The starting design was an 87-residue helical minibinder against gamma-glutamylaminecyclotransferase from Acanthomorphata. Its second and third helices lay against a mostly helical face of the target.

Target: MCSSRTRLVADWWTGSGLQTGLCTRVLKQPPAEHHLRHTPGEAELLLGHFQVRMCFPFLRMARVFVYGTLKKGQPNNYRMFDSANGTAEFLASARTTQKYPLIITTEYNIPFLLNLPGQGHLVQGEIYKVDDLMLKYLDALESVPTMYQRVLVKLEVVEWSGEAEGGERPAAGSITEAFVYNTTTYEPDWPSLPCYESYDSYGEHGLEYVTREARDRCHLPE

Starting binder: SEKERIRAKIEEYKAMLREFIAEAEAEGHPDNAEILEEWEEFLEILNALSEDDLTERVLEKIDEVMAMAVQVYEKMKRLEAMRRRFQ

The predicted pose of the binder on its target:
Amino acid sequence: MCSSRTRLVADWWTGSGLQTGLCTRVLKQPPAEHHLRHTPGEAELLLGHFQVRMCFPFLRMARVFVYGTLKKGQPNNYRMFDSANGTAEFLASARTTQKYPLIITTEYNIPFLLNLPGQGHLVQGEIYKVDDLMLKYLDALESVPTMYQRVLVKLEVVEWSGEAEGGERPAAGSITEAFVYNTTTYEPDWPSLPCYESYDSYGEHGLEYVTREARDRCHLPE
Amino acid sequence: SEKERIRAKIEEYKAMLREFIAEAEAEGHPDNAEILEEWEEFLEILNALSEDDLTERVLEKIDEVMAMAVQVYEKMKRLEAMRRRFQ
Repeated sequence: MCSSRTRLVADWWTGSGLQTGLCTRVLKQPPAEHHLRHTPGEAELLLGHFQVRMCFPFLRMARVFVYGTLKKGQPNNYRMFDSANGTAEFLASARTTQKYPLIITTEYNIPFLLNLPGQGHLVQGEIYKVDDLMLKYLDALESVPTMYQRVLVKLEVVEWSGEAEGGERPAAGSITEAFVYNTTTYEPDWPSLPCYESYDSYGEHGLEYVTREARDRCHLPE
Repeated sequence: SEKERIRAKIEEYKAMLREFIAEAEAEGHPDNAEILEEWEEFLEILNALSEDDLTERVLEKIDEVMAMAVQVYEKMKRLEAMRRRFQ
């Protein structure tokens, strides 16, 4: 039953901006009165309505563009396929339609996409369709909003591999949107660091990503 | 009686929801705000049931909603654990 609602809810998620920017507790009116007594079938109706609302988090889908350690072949990609985190489906390889600085910094060689449109390169990455639970997991993993911010970005499709939506698969060169984890607050010298078109933890730059597990061991001297 | 069995099961669910709410409040993460509102409303509905509402049909619906609440709780606990590891 809950799966039959997925398509309707997805439009709300993509079209309304995110709930993170809207505090519904201030705008939400309490029901005038919750009285389940004395009305045949009222309790069953209220519970049915509530059941639909409880399905809502499982029905939300979003698109996320990943450019760093979450890409195929990179150190964190396995997190996208762990069902304990939610669900994710690979949709496409893509690149940003605007240039951004993609840098590697900190002692852990972490990739950052700086919100400086027009600088750096058109950035290669991957689009995934994720459910609400995976989106919340990724927000936690990326320390949203302090380390990264989740914003919409326009993307040019390089190759669409996922299911077609509303007809045929998007062609190469098609423009679409997805959320990206970028950084708006950064050190003044970060834009001057080497910028990359495509991130590879194992690339020739020699700045291999230090996993969270390895960080615990790295507090020991070499 | 049947109503006594149904009432006992509902009281079990209320106790579970109170614990879910307490744990979400103790963590205090902003992602829990919507979940807390939903669980508190569900608890209010259960508290407001009359004797006439204590039927097998109503309990079946409550079982379905509670199963979903448990799934949300399990996901919340996994996110809590992950946040603690990422700090």

The binder's Phe42, Ile45, Val65, Met68 and Val72 covered a hydrophobic strip running from the target's Leu47 to Phe58, flanked by salt bridges. Further along, the binder's Met82 and Phe86 reached a patch around the target's Tyr137 and Leu141.

All structures and binding outcomes here were computed, with no experiment behind them. Each candidate was compared with the template, the best design up to that point.

## Candidate 1

With V65A, Q71N and F86I, predicted affinity fell, and no reliable pose emerged. Val65 had sat against the target's Phe50 and Gln51, and Phe86 against Ala140, Leu141 and Arg212, while Gln71 was peripheral. Smaller side chains may have underfilled both patches.

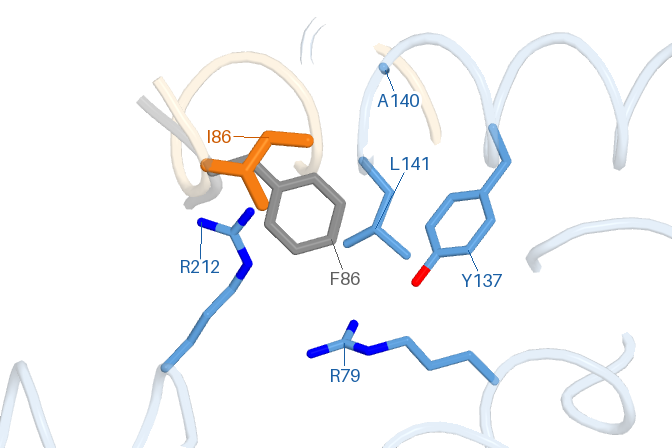
F86I by the target's Tyr137, Leu141 and Arg212, with the old side chain gray, the new one orange and target residues blue. These views use one predicted model apiece and draw its polar contacts as dashes; some don't hold up in repeat predictions, and the text doesn't count them.

## Candidate 2

The D53M, R57Y, M68W variant showed reduced predicted binding and could not be placed confidently. Tyrosine could not reproduce Arg57's salt bridge to the target's Glu44, and rigid tryptophan may have fitted poorly where Met68 had met Gln51, Met54 and Cys55.

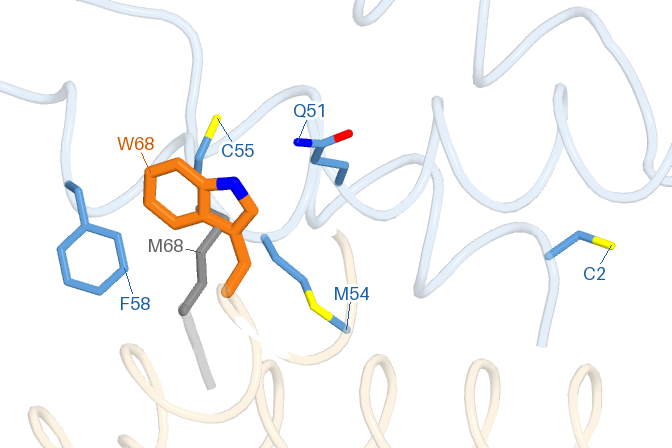
M68W beside the target's Gln51, Met54 and Cys55.

## Candidate 3

The model said W39V, A48E and F86W weakened the interface, leaving the pose uncertain. Trp39 and Ala48 had only grazed the target. Tryptophan may have crowded Phe86's site, or losing Trp39 may have disturbed the binder's own packing.

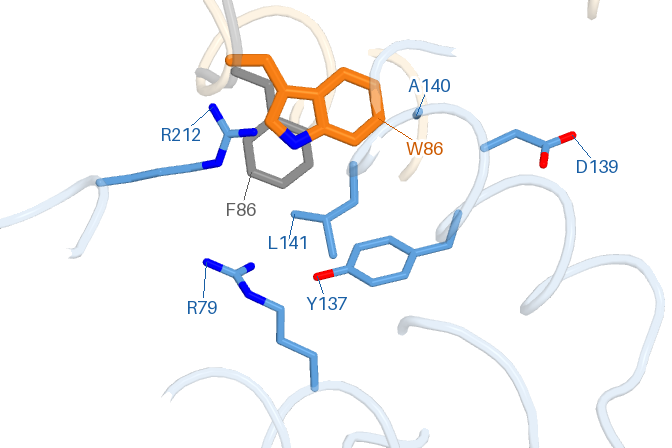
F86W overlaid on the earlier pose, near the target's Ala140, Leu141 and Arg212.

## Candidate 4

As a result of E41D, M82R and F86I, predicted affinity dropped, with no dependable pose. Glu41 had paired with the target's Arg53, which shorter aspartate might struggle to reach. M82R put a charge where methionine had rested on the target's Tyr137.

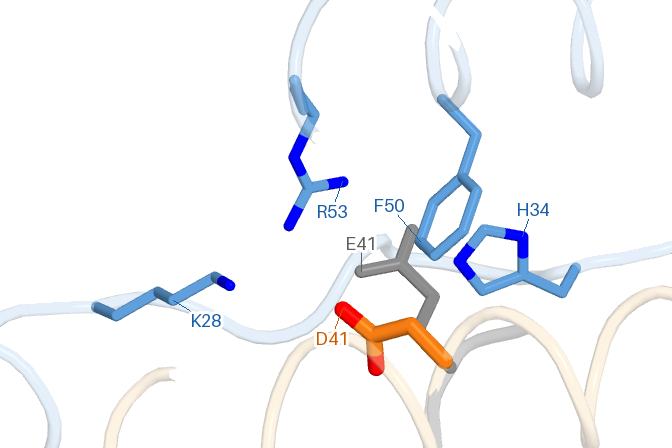
E41D overlaid on the earlier pose, near the target's Phe50 and Arg53.

## Candidate 5

The V65M, R83W, F86I variant showed weaker modelled binding and no settled placement. Methionine may have been too long for Val65's spot on the target's Phe50, while Arg83 had been marginal. Every candidate containing F86I had lost ground, though it was never tested alone.

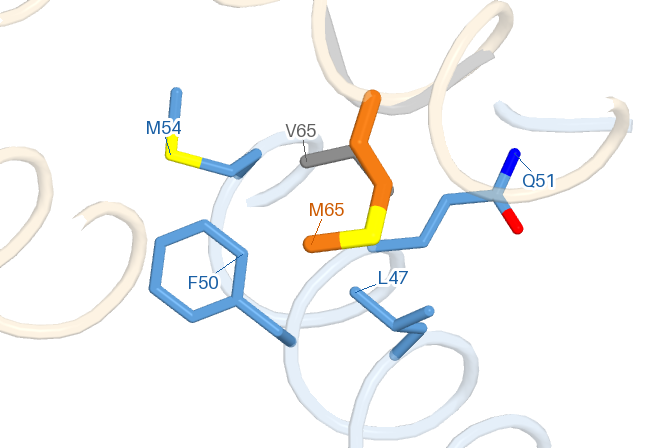
V65M overlaid on the earlier pose, by the target's Phe50 and Gln51.

## Candidate 6

The model said K9R, F42Y and V72L greatly strengthened the interface. Tyr42 kept phenylalanine's contacts with the target's Leu47 and Phe50. Leu72 reached Met54 as well as Phe58, plausibly filling the strip better than valine, while position 9 stayed off the target.

The pose shifted, and the binder's Lys75 gained a salt bridge to Asp132, although it also approached the like-charged Arg60. No single mutation could be credited, and all three entered the template.

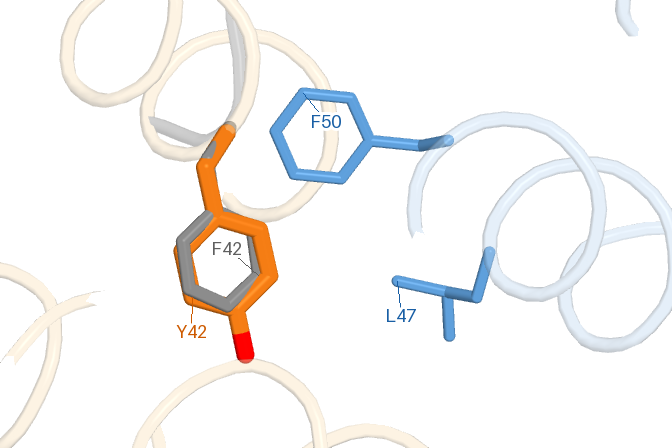
F42Y against the target's Leu47 and Phe50, with the old binder overlaid on the new pose.

## Candidate 7

With V70I, Q71E and L79M, predicted affinity was essentially unchanged, so the template stayed. Glu71 kept the target's Phe58 but lost Trp13, Met79 only brushed Leu133 and Lys136 where leucine had packed, and Ile70 made no lasting contact. These losses were apparently tolerable.

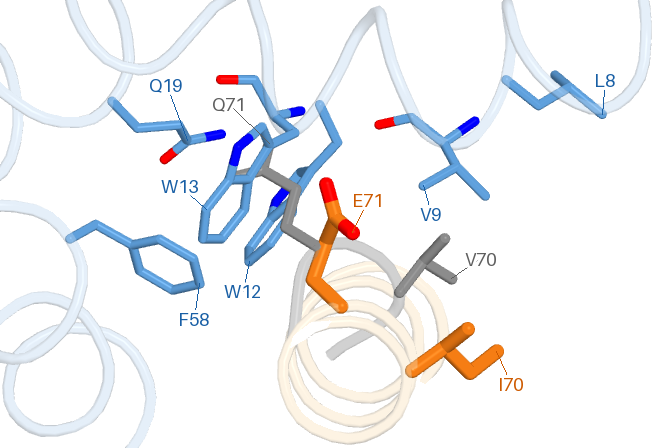
Q71E and V70I near the target's Val9, Trp13 and Phe58.

## Candidate 8

The D63W, Q71K, R78S variant showed reduced predicted binding. Trp63 hardly met the target, and Lys71 kept Phe58 but lost Trp13. Ser78 gave up arginine's hydrogen bonds to the target's backbone at Ser83 and Ala84, probably for lack of reach. The pose also moved, breaking the salt bridge from the binder's Arg57 to Glu44.

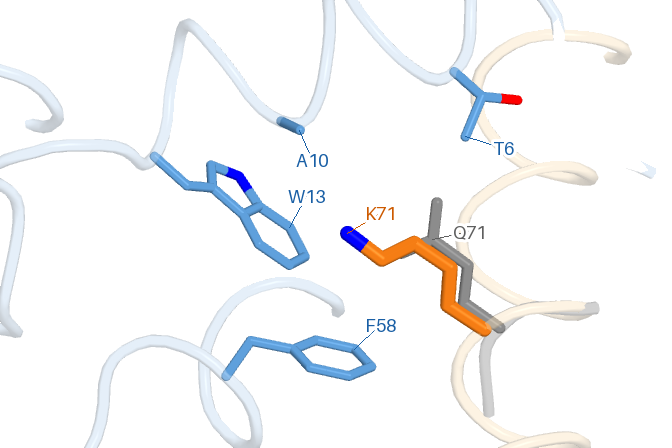
Q71K near the target's Trp13 and Phe58, with the old binder overlaid on the new pose.

## Candidate 9

The model said E34M, E41L and L72I severely weakened the interface, and it found no convincing pose. Glu34 and Glu41 had paired with the target's Arg60 and Arg53, so removing both charges was a likely cause. Isoleucine also changed the shape resting on Met54 and Phe58.

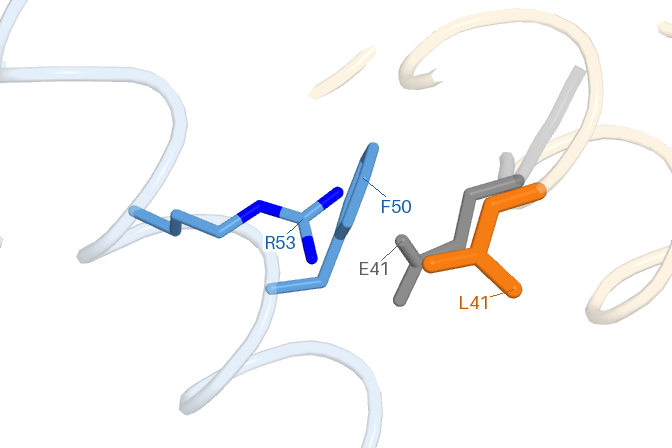
E41L overlaid on the earlier pose, beside the target's Phe50 and Arg53.

## Candidate 10

As a result of D53M, M68L and E74F, predicted affinity fell sharply, with no trustworthy placement. Met68 had spanned the target's Gln51, Met54, Cys55 and Phe58, and branched leucine, like tryptophan, may have suited that space poorly. However, both replacements came with D53M, which altered a loop residue touching the target's Ala43.

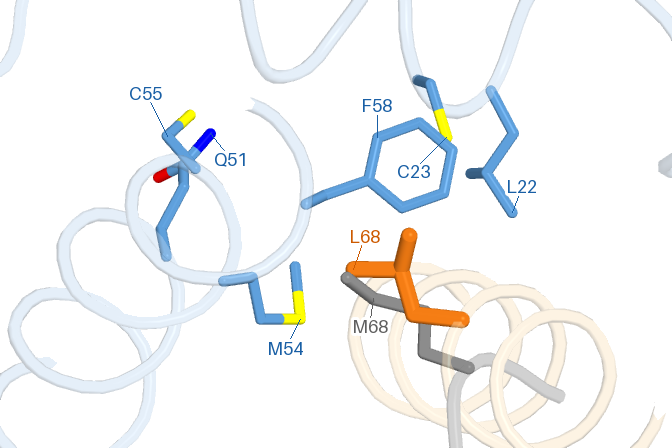
M68L among the target's Gln51, Met54, Cys55 and Phe58.

## Candidate 11

The Y13A, D63A, V70I variant showed about the same predicted binding and was not kept. All three positions went from glancing contact to packing on the target's Trp12, joined by the binder's Met16 and Ile62, while Arg78 lost its hydrogen bond to Ser83. The contacts did not explain why the extra packing brought no gain.

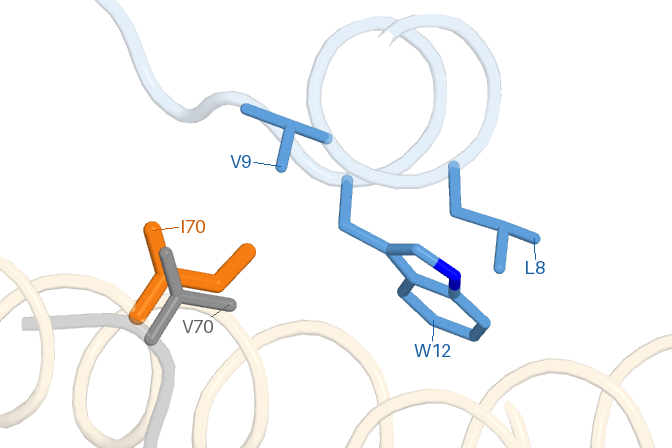
V70I near the target's Leu8, Val9 and Trp12.

## Candidate 12

The model said E34D, K61F and R85W weakened the interface substantially, leaving the pose unresolved. Lys61 had hydrogen-bonded to the target's Gln29 and Gln51, and Arg85 to Asn85. Bulky aromatics probably suited these polar spots poorly, and Asp34 offered less reach toward Arg60.

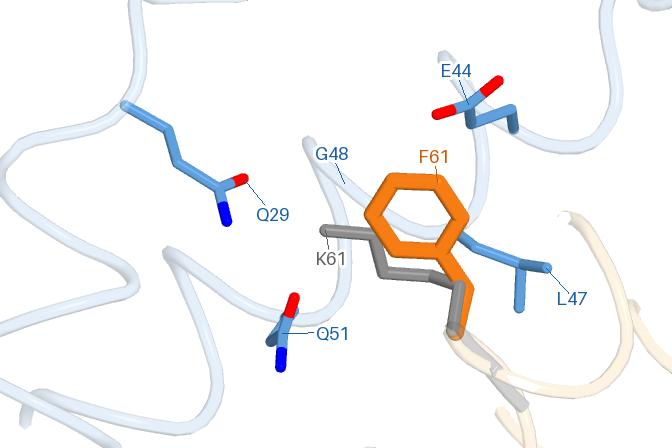
K61F overlaid on the earlier pose, near the target's Gln29, Leu47 and Gln51.

## Candidate 13

With D31E, R57H and D63L, much of the predicted affinity was lost, along with any clear pose. Asp31 had paired with the target's Lys136, and Arg57 with Glu44, whereas Asp63 was peripheral. Histidine, shorter and mostly neutral, was unlikely to sustain arginine's salt bridge.

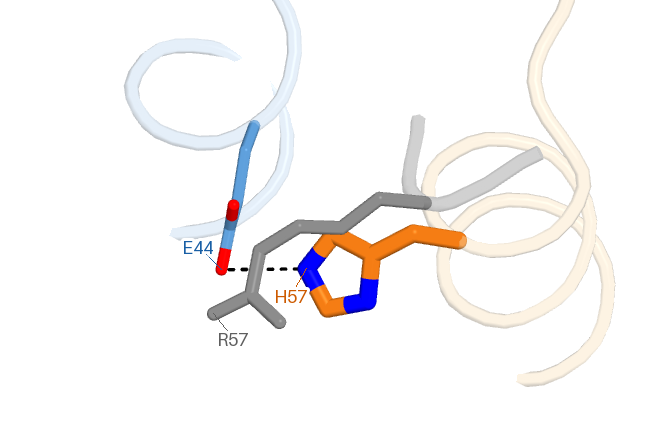
R57H beside the target's Glu44.

## Candidate 14

The D31E, D53E, R85S variant showed far weaker predicted binding and could not be positioned reliably. Both acids kept their charge but grew longer, perhaps upsetting the fit at the target's Lys136 and Ala43. Serine probably fell short of Asn85, Arg85's former partner.

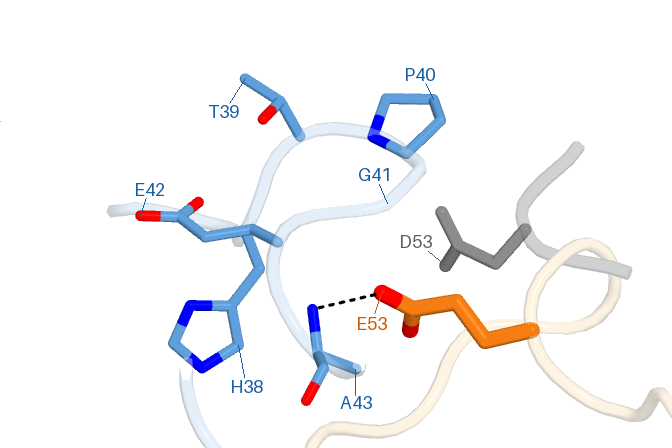
D53E near the target's His38 to Ala43 stretch.

## Candidate 15

The model said E38Y, K61Q and Q71E strengthened the interface. Glu38 had touched the target's Phe50 and formed a salt bridge with Arg53. Tyr38 instead packed against Phe50, Arg53, Met54 and Pro57 and hydrogen-bonded to Arg53's backbone, while the binder's Glu41 still supplied a countercharge.

Gln61 kept the target's Leu47 but lost lysine's hydrogen bonds. In the shifted pose, Glu71 hydrogen-bonded to Gln19 and the binder's Arg57 to His38. Tyrosine's broad coverage was a plausible contributor, though not isolated. All three mutations joined the template.

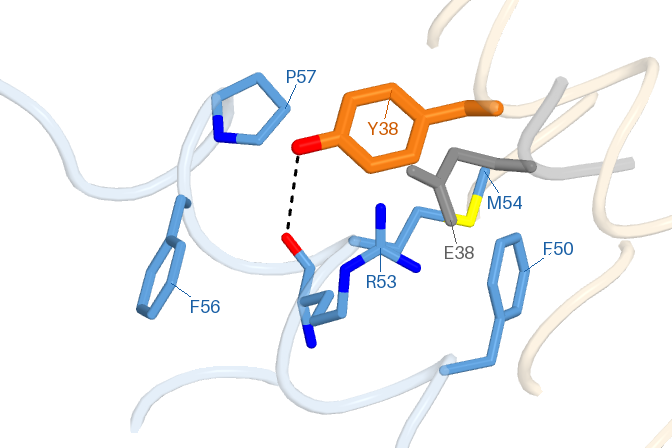
E38Y against the target's Phe50, Arg53, Met54 and Pro57.

## Candidate 16

As a result of E64S, R78E and F86Y, predicted affinity declined. Ser64 kept a hydrogen bond to the target's Gln51 but lost the Arg25 salt bridge and Leu22 contact. Glu78 could not donate arginine's hydrogen bond to the Ala84 backbone. Tyr86 preserved phenylalanine's packing and added a hydrogen bond to Arg79, so the other two mutations were likelier causes.

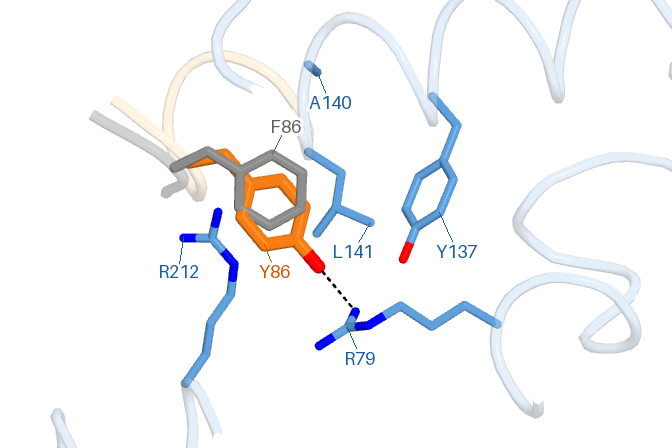
F86Y among the target's Arg79, Tyr137, Leu141 and Arg212.

## The final design

Candidate 15 was the best overall, carrying K9R, E38Y, F42Y, K61Q, Q71E and V72L. Its interface was confidently modelled, and its predicted binding was far better than the start's.

Final binder: SEKERIRARIEEYKAMLREFIAEAEAEGHPDNAEILEYWEEYLEILNALSEDDLTERVLEQIDEVMAMAVELYEKMKRLEAMRRRFQ

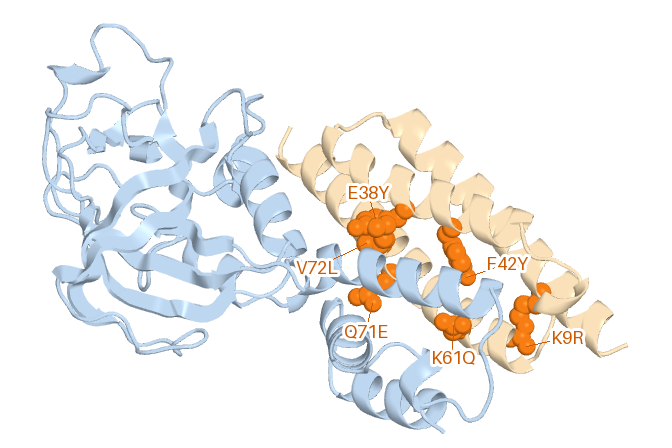
The final complex, with the target pale blue, the binder pale orange and mutated side chains as orange spheres.

The predictions favored a well-fitted hydrophobic center over the target's Leu47, Phe50, Met54 and Phe58, supplied by tyrosines at binder positions 38 and 42, Ile45, Val65, flexible Met68 and Leu72. At the second patch, around the target's Tyr137 and Leu141, they favored Leu79, Met82 and a phenylalanine-sized ring at 86.

Around the rim, they favored long, complementary charges: binder Glu34, Glu41 and Glu64 facing the target's Arg60, Arg53 and Arg25, Arg57 facing Glu44, and Arg78 reaching the Ala84 backbone. Since mutations always came in groups, the cautions were tentative: avoid shortening or neutralizing those residues, resizing positions 65 and 68, placing bulky aromatics at polar contacts such as 61 and 85, or counting on extra packing against the target's Trp12.